Interviewer: The target is a bacterial MalT-like TPR region domain-containing protein.

Target sequence: MHPLMAHCHLGLGTLYLKMARQEQARAELSTAVELFRAMDMTFWLPQAEAALAQGDGSGSLERGSS

Starting minibinder: SRRDREIGQMLIDFIRIKGRAGLAIVAEAKAKESPAEVRRIKRLIVNELRDQLTNLAAHYLKMGSPAIERGANEAFRIWRRIAKAILN

The predicted pose of the binder on its target:
């Protein structure tokens, strides 16, 4: 299994956050979190989770990690 | 080692994939946004891609591998080419 996909999803999601594209960011970051968890990549996972939480701040009620 | 060469190639593939995504985002912005906003988006993308590549490469460069180092150097050369294409 190749971590390339997780890194690409995290990168694109973070970029969308900086562009205020919250729905696209959420989709990409959710995928990145899922992949990092599946690969047990503890260095990268908190960064992806923090970015996902930031993208969900505009009125969504899902604020916790899951 | 084979694993080290694969990591180096991953850095290269990362910036190629993200570069293509960046060009697509710029093309979309050109259809919708003012020239000033397009310029802002171009700079944002170029800087973000460099920061992401820098952070990713820094993580793997800790392994001290010449093969990873060669892949990182090539990835940054590709980023420079992508940055020129985006900013044009």
């Amino acid at each position: 299994m190749h971590p390339l996909m997780a890194h690409c999803h995290l990168g694109l999601g973070t970029l969308y956050l900086k562009m205020a594209r919250q729905e696209q960011a959420r989709a990409e970051l959710s995928t990145a979190v899922e992949l990092f968890r599946a690969m047990d990549m503890t260095f990268w996972l908190p960064q992806a989770e923090a970015a996902l939480a930031q993208g969900d701040g505009s009125g969504s009620l899902e604020r916790g990690s899951s | 080692s084979r694993r080290d060469r694969e990591i180096g190639q991953m850095l290269i593939d990362f910036i190629r994939i993200k570069g293509r995504a960046g060009l697509a985002i710029v093309a979309e912005a050109k259809a919708k946004e003012s020239p000033a906003e397009v310029r802002r988006i171009k700079r944002l993308i170029v800087n973000e891609l460099r920061d992401q590549l820098t952070n990713l490469a820094a993580h793997y460069l800790k392994m001290g591998s010449p093969a990873i180092e060669r892949g990182a150097n090539e990835a940054f050369r590709i980023w420079r080419r992508i940055a020129k294409a985006i900013l044009n």

Designer: All structures and binding outcomes here are computer predictions, not measurements.

Interviewer: What would you expect p.Glu48Leu in the binder to do to the strength of binding, if anything?

Designer: Probably weaken it, so the starting design remains the running best. Glu48, on the binder's second helix, lies against target Leu15 and Lys18 and forms a salt bridge with that lysine. Leucine touches both and reaches target Thr14 too, but it has no charge. The extra packing apparently cannot replace the ion pair.

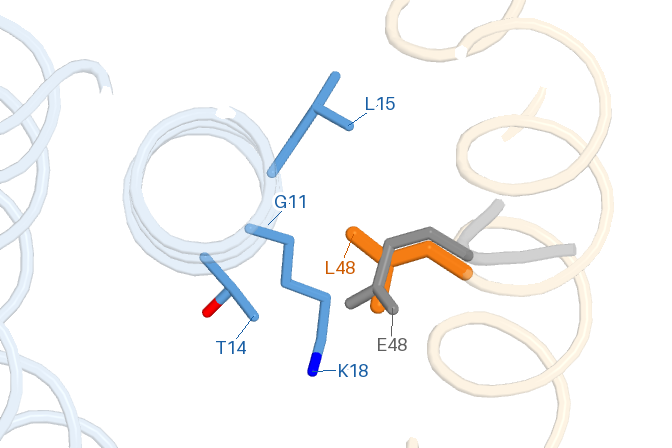
The p.Glu48Leu site, with the old side chain in gray, the new one in orange, and target Gly11, Thr14, Leu15 and Lys18 in blue. Dashes in these pictures mark polar contacts in a single prediction; only those that persist from model to model count as bonds in the text.

Interviewer: p.His59Met: keep or toss, binding-wise?

Designer: Toss; predicted binding worsens. His59, further along the binder's second helix, rests against target Phe43 and Trp44. Methionine meets the same pair, so the difference may be one of shape: a flat ring could suit these aromatic neighbours better than a flexible chain.

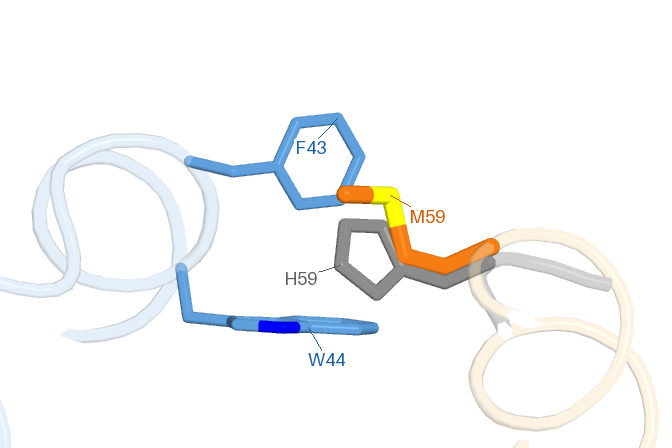
The p.His59Met site with target Phe43 and Trp44.

Interviewer: Does the p.Leu56Ala mutant gain or lose affinity compared with the running best?

Designer: It is predicted to lose affinity, so leucine stays. From the second helix, binder Leu56 fits against target His7 and Trp44, whereas alanine only grazes Trp44. Binder Tyr60 picks up packing and a hydrogen bond with that tryptophan, while binder Phe14 loses touch with target Cys8. A methyl group seems too small to fill the space leucine leaves.

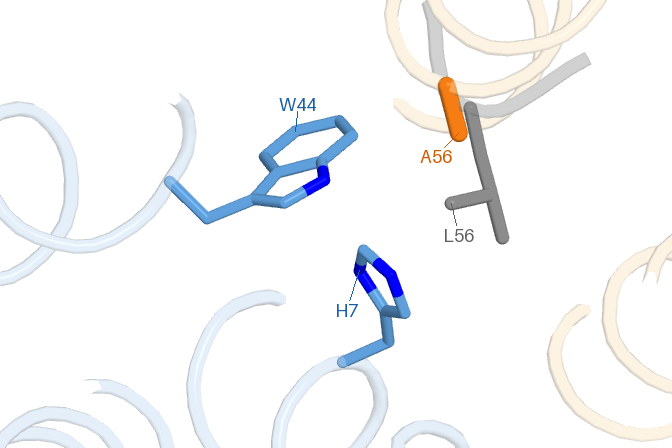
The p.Leu56Ala site with target His7 and Trp44.

Interviewer: What would you expect from p.Leu56Tyr?

Designer: Probably weaker binding, and it is dropped. Tyrosine still meets target His7 and Trp44, so the contacts alone don't explain the loss. With both a smaller and a larger side chain faring worse, I infer that this spot favors something of leucine's size and shape.

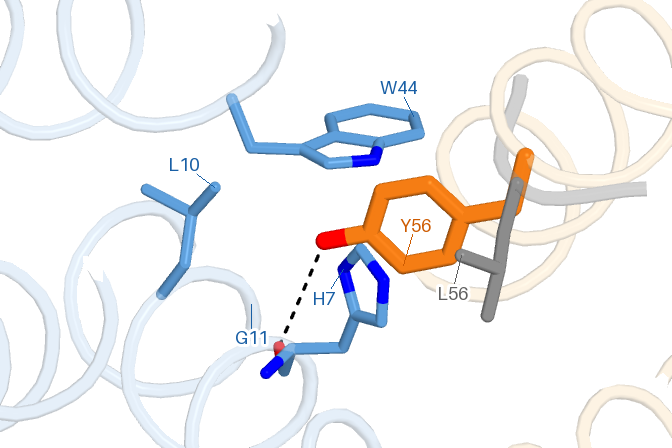
The p.Leu56Tyr site with target His7, Leu10, Gly11 and Trp44.

Interviewer: Keep or toss p.Leu44Asp?

Designer: Toss; modelled binding is far worse. Binder Leu44, on the second helix, leans on target Lys18. Aspartate might seem a natural partner for lysine, yet it makes no lasting contact with the target. Binder Lys32 also ends up near target Arg21, another positive charge. Losing nonpolar packing may be costly, and aspartate's poor fit in helices may add to that.

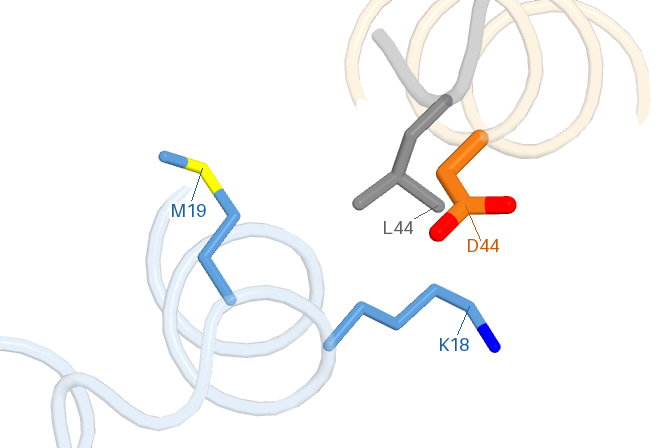
The p.Leu44Asp site with target Lys18 and Met19.

Interviewer: Does the p.Asn55Ser mutant gain or lose affinity?

Designer: Neither; computed affinity is about the same, and Asn55 stays. This second-helix position only brushes target Trp44 with either side chain, so exchanging one small polar residue for another presumably puts little at stake.

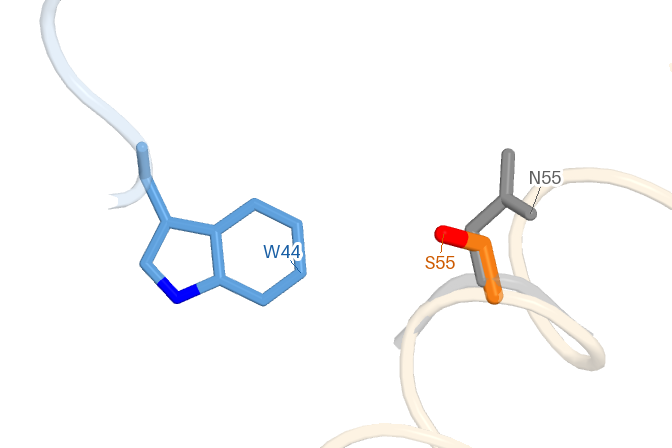
The p.Asn55Ser site with target Trp44.

Interviewer: What should p.His59Tyr do to binding, if anything?

Designer: It is expected to strengthen it, and this mutant becomes the running best. Tyrosine keeps histidine's partners, target Phe43 and Trp44. Its larger ring plausibly covers their aromatic surfaces more fully, which would also fit the poorer showing of methionine, a side chain with no ring.

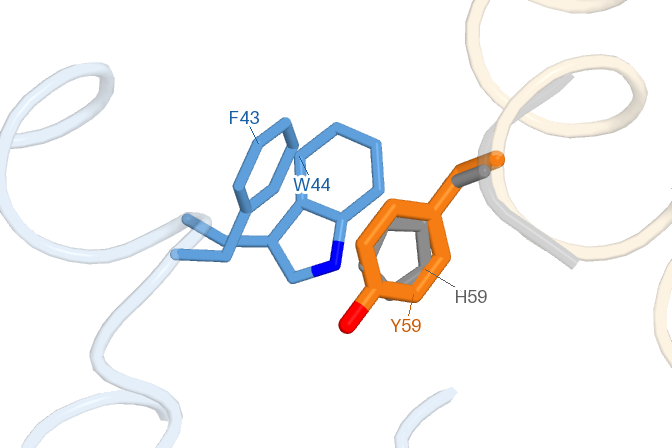
The p.His59Tyr site with target Phe43 and Trp44.

Interviewer: And p.Tyr59Val: keep or toss?

Designer: Toss; predicted binding falls sharply, so Tyr59 stays. Valine still touches target Phe43 and Trp44, but neighbouring binder Tyr60 loses its hydrogen bond to target His7. Short, branched valine probably offers much less surface than a ring does, and it is also less comfortable in a helix.

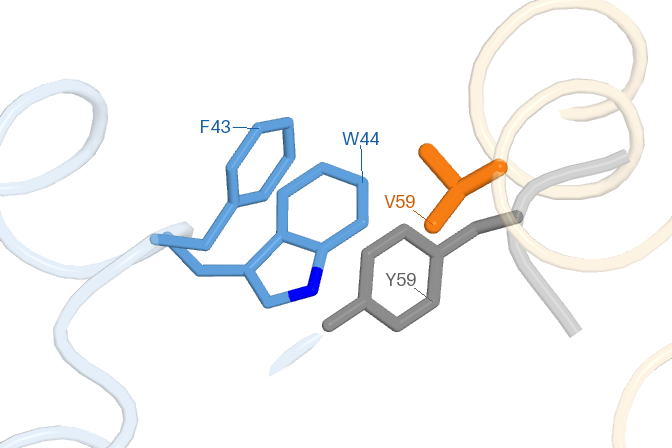
The p.Tyr59Val site with target Phe43 and Trp44.

Interviewer: Explain whether the p.Ile41Glu mutant gains or loses affinity against the running best.

Designer: Neither; predicted affinity is roughly conserved, and Ile41 is retained. On the second helix, glutamate preserves isoleucine's contact with target Met19 and adds a salt bridge to target Arg21. Binder Glu33 pairs with that arginine as well. Charged groups give up favorable contact with water when they pair, which may be why these bridges bring no net benefit.

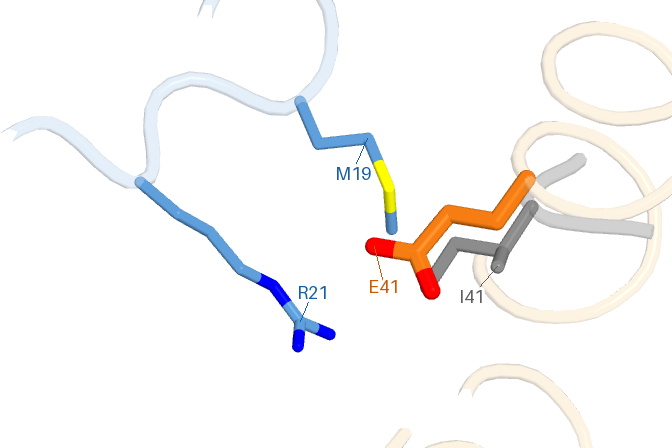
The p.Ile41Glu site with target Met19 and Arg21.

Interviewer: What would you expect p.Arg70Lys to do?

Designer: Probably nothing, and the running best is unchanged. Position 70 is on the binder's third helix, where neither arginine nor lysine holds a contact with the target. The swap also preserves the positive charge.

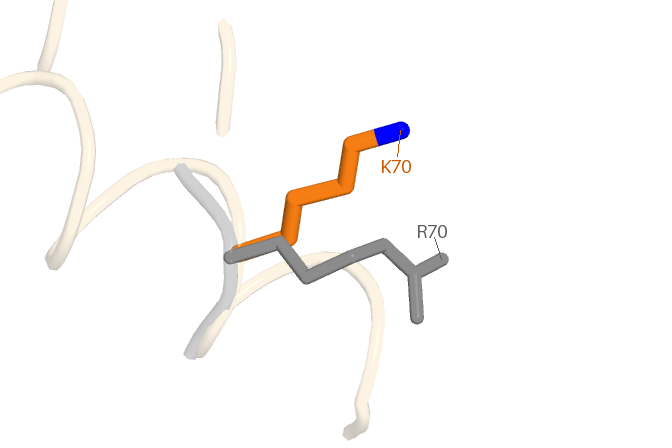
The p.Arg70Lys site, with no target residue close enough to be drawn.

Interviewer: p.Phe14Trp: keep or toss?

Designer: Keep; modelled binding improves, so Trp14 joins Tyr59 in the running best. On the binder's first helix, Phe14 sits against target His7 and Cys8. Tryptophan retains both, extends to target Leu4 and hydrogen-bonds to the backbone of His7. Binder Tyr60 now nestles against that histidine too. The indole offers a broader surface and an NH donor that phenylalanine lacks, and either or both could account for the gain.

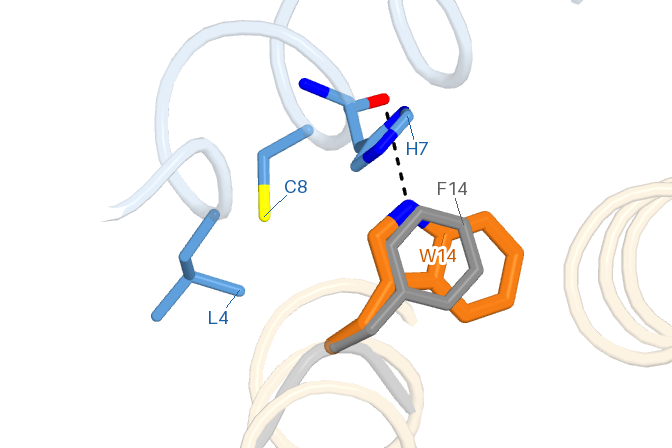
The p.Phe14Trp site with target Leu4, His7 and Cys8.

Interviewer: Does the p.Arg80Lys mutant gain or lose affinity?

Designer: Neither, by the prediction, so Arg80 stays. This is another exchange of positive residues on the binder's third helix, with no persistent target contact before or after.

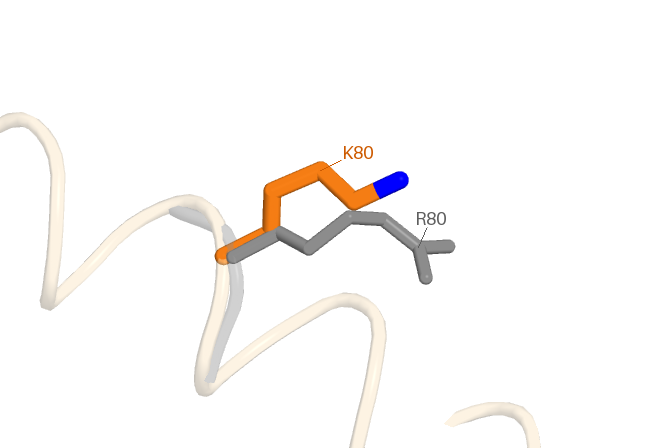
The p.Arg80Lys site, with no target residue near enough to show.

Interviewer: How would you expect p.Lys18Met to affect binding?

Designer: It probably strengthens it, and Met18 is carried forward. In the design bearing Trp14, the binder's own Lys18, on the first helix, touches target Cys8 and hydrogen-bonds to its backbone. Methionine gives that up and settles against target Gly11 and Leu12. This patch is nonpolar, so an uncharged, greasy chain likely suits it better than lysine does.

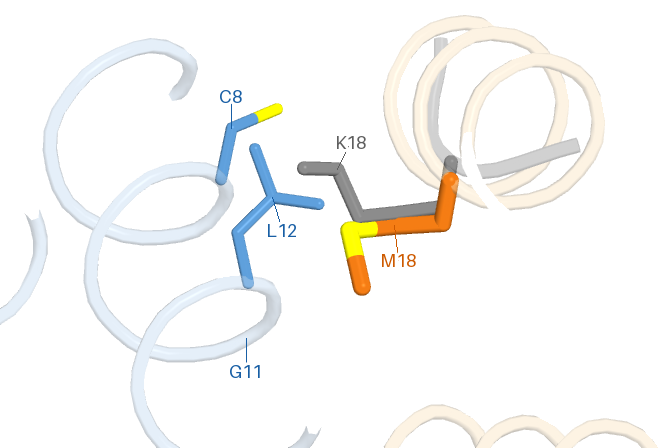
The p.Lys18Met site with target Cys8, Gly11 and Leu12.

Interviewer: Keep or toss p.Glu48Asp?

Designer: Either; computed binding is essentially unaffected, and the running best keeps Glu48. Aspartate maintains the packing with target Leu15 and Lys18, along with the salt bridge. Elsewhere, binder Met18 and Ile25 reach target Leu15, Ile25 also meets target Arg21, and binder Ile17 parts from target Leu4. Set beside the leucine result, this suggests that negative charge matters more than length at position 48.

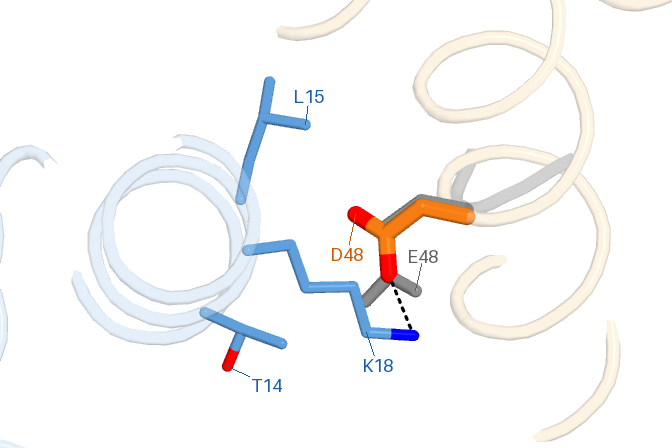
The p.Glu48Asp site with target Thr14, Leu15 and Lys18.

Interviewer: Does the p.Met10Arg mutant gain or lose affinity?

Designer: Neither; modelled affinity holds about level, and Met10 stays. This first-helix methionine lies across target Pro3, Leu4 and His7. Arginine loses the histidine but keeps the others, perhaps because the hydrocarbon part of its long side chain can stand in for methionine.

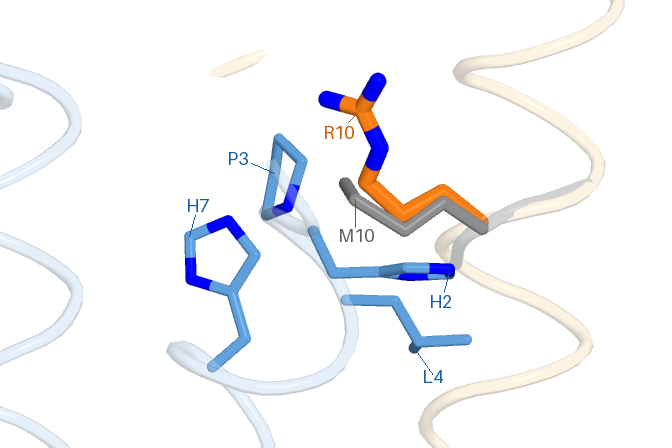
The p.Met10Arg site with target His2, Pro3, Leu4 and His7.

Interviewer: What would you expect p.Leu56Tyr to do in the present running best?

Designer: Probably weaken binding, so Leu56 remains. Tyrosine again sits against target His7 and Trp44, and this time it hydrogen-bonds to both the side chain and the backbone of His7. Binder Tyr60 also gains contact with target Trp44. The added contacts don't explain a loss, though the bulkier ring may fit at a cost that they cannot repay.

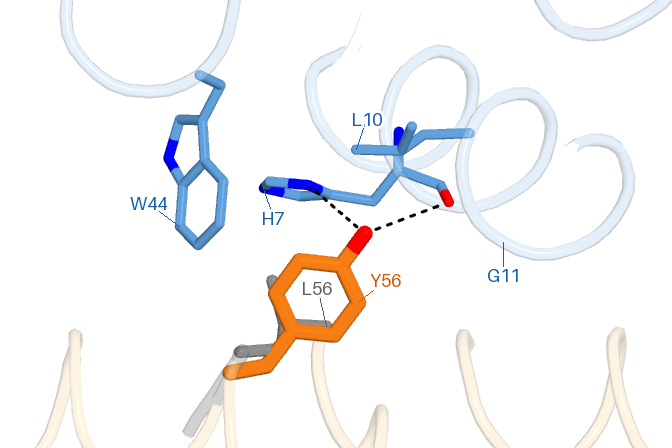
The p.Leu56Tyr site with target His7, Leu10, Gly11 and Trp44.

Interviewer: Which design comes out best overall?

Designer: The one carrying p.Phe14Trp + p.Lys18Met + p.His59Tyr. It is predicted to bind far better than the starting design, and its interface is modelled with confidence.

Its sequence: SRRDREIGQMLIDWIRIMGRAGLAIVAEAKAKESPAEVRRIKRLIVNELRDQLTNLAAYYLKMGSPAIERGANEAFRIWRRIAKAILN

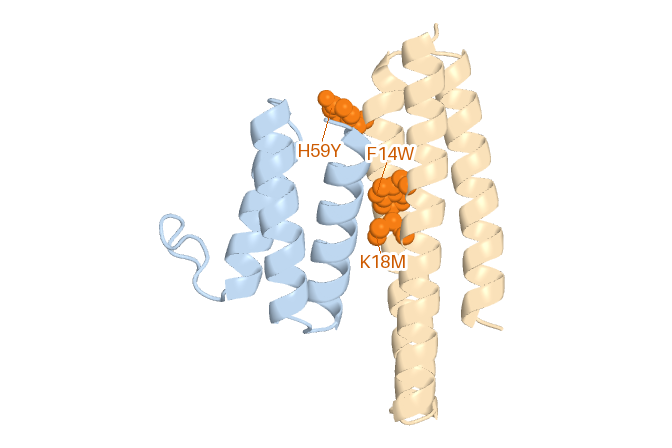
The whole final complex, with the target in pale blue, the binder in pale orange and the side chains that differ from the start as orange spheres.

Interviewer: So what does this target want from a binder?

Designer: The predictions favor a largely nonpolar face built from the binder's first two helices. On the first, they favor tryptophan at 14, against target Leu4, His7 and Cys8, and methionine over lysine at 18, against target Gly11 and Leu12. On the second, they favor an aromatic ring at 59 for target Phe43 and Trp44, with tyrosine the best tried. They also favor leucine at 56, beside target His7 and Trp44, and an acidic residue at 48 to pair with target Lys18.

Around these, binder Asp13, Ile17 and Ile25 supply packing, Glu28 pairs with target Arg21, and binder Gln52 and Tyr60 hydrogen-bond to the target's Gly11 backbone and His7, respectively. None of those is mutated, so their importance is untested. Binder positions 10, 41, 55, 70 and 80 each tolerate the substitution tried.

The predictions argue against aspartate at binder position 44, a neutral leucine at 48, alanine or tyrosine at 56, and giving up the ring at 59. They also caution against adding hydrogen bonds or salt bridges for their own sake: neither reliably improves modelled binding here, and the fit of the side chain seems to count for at least as much.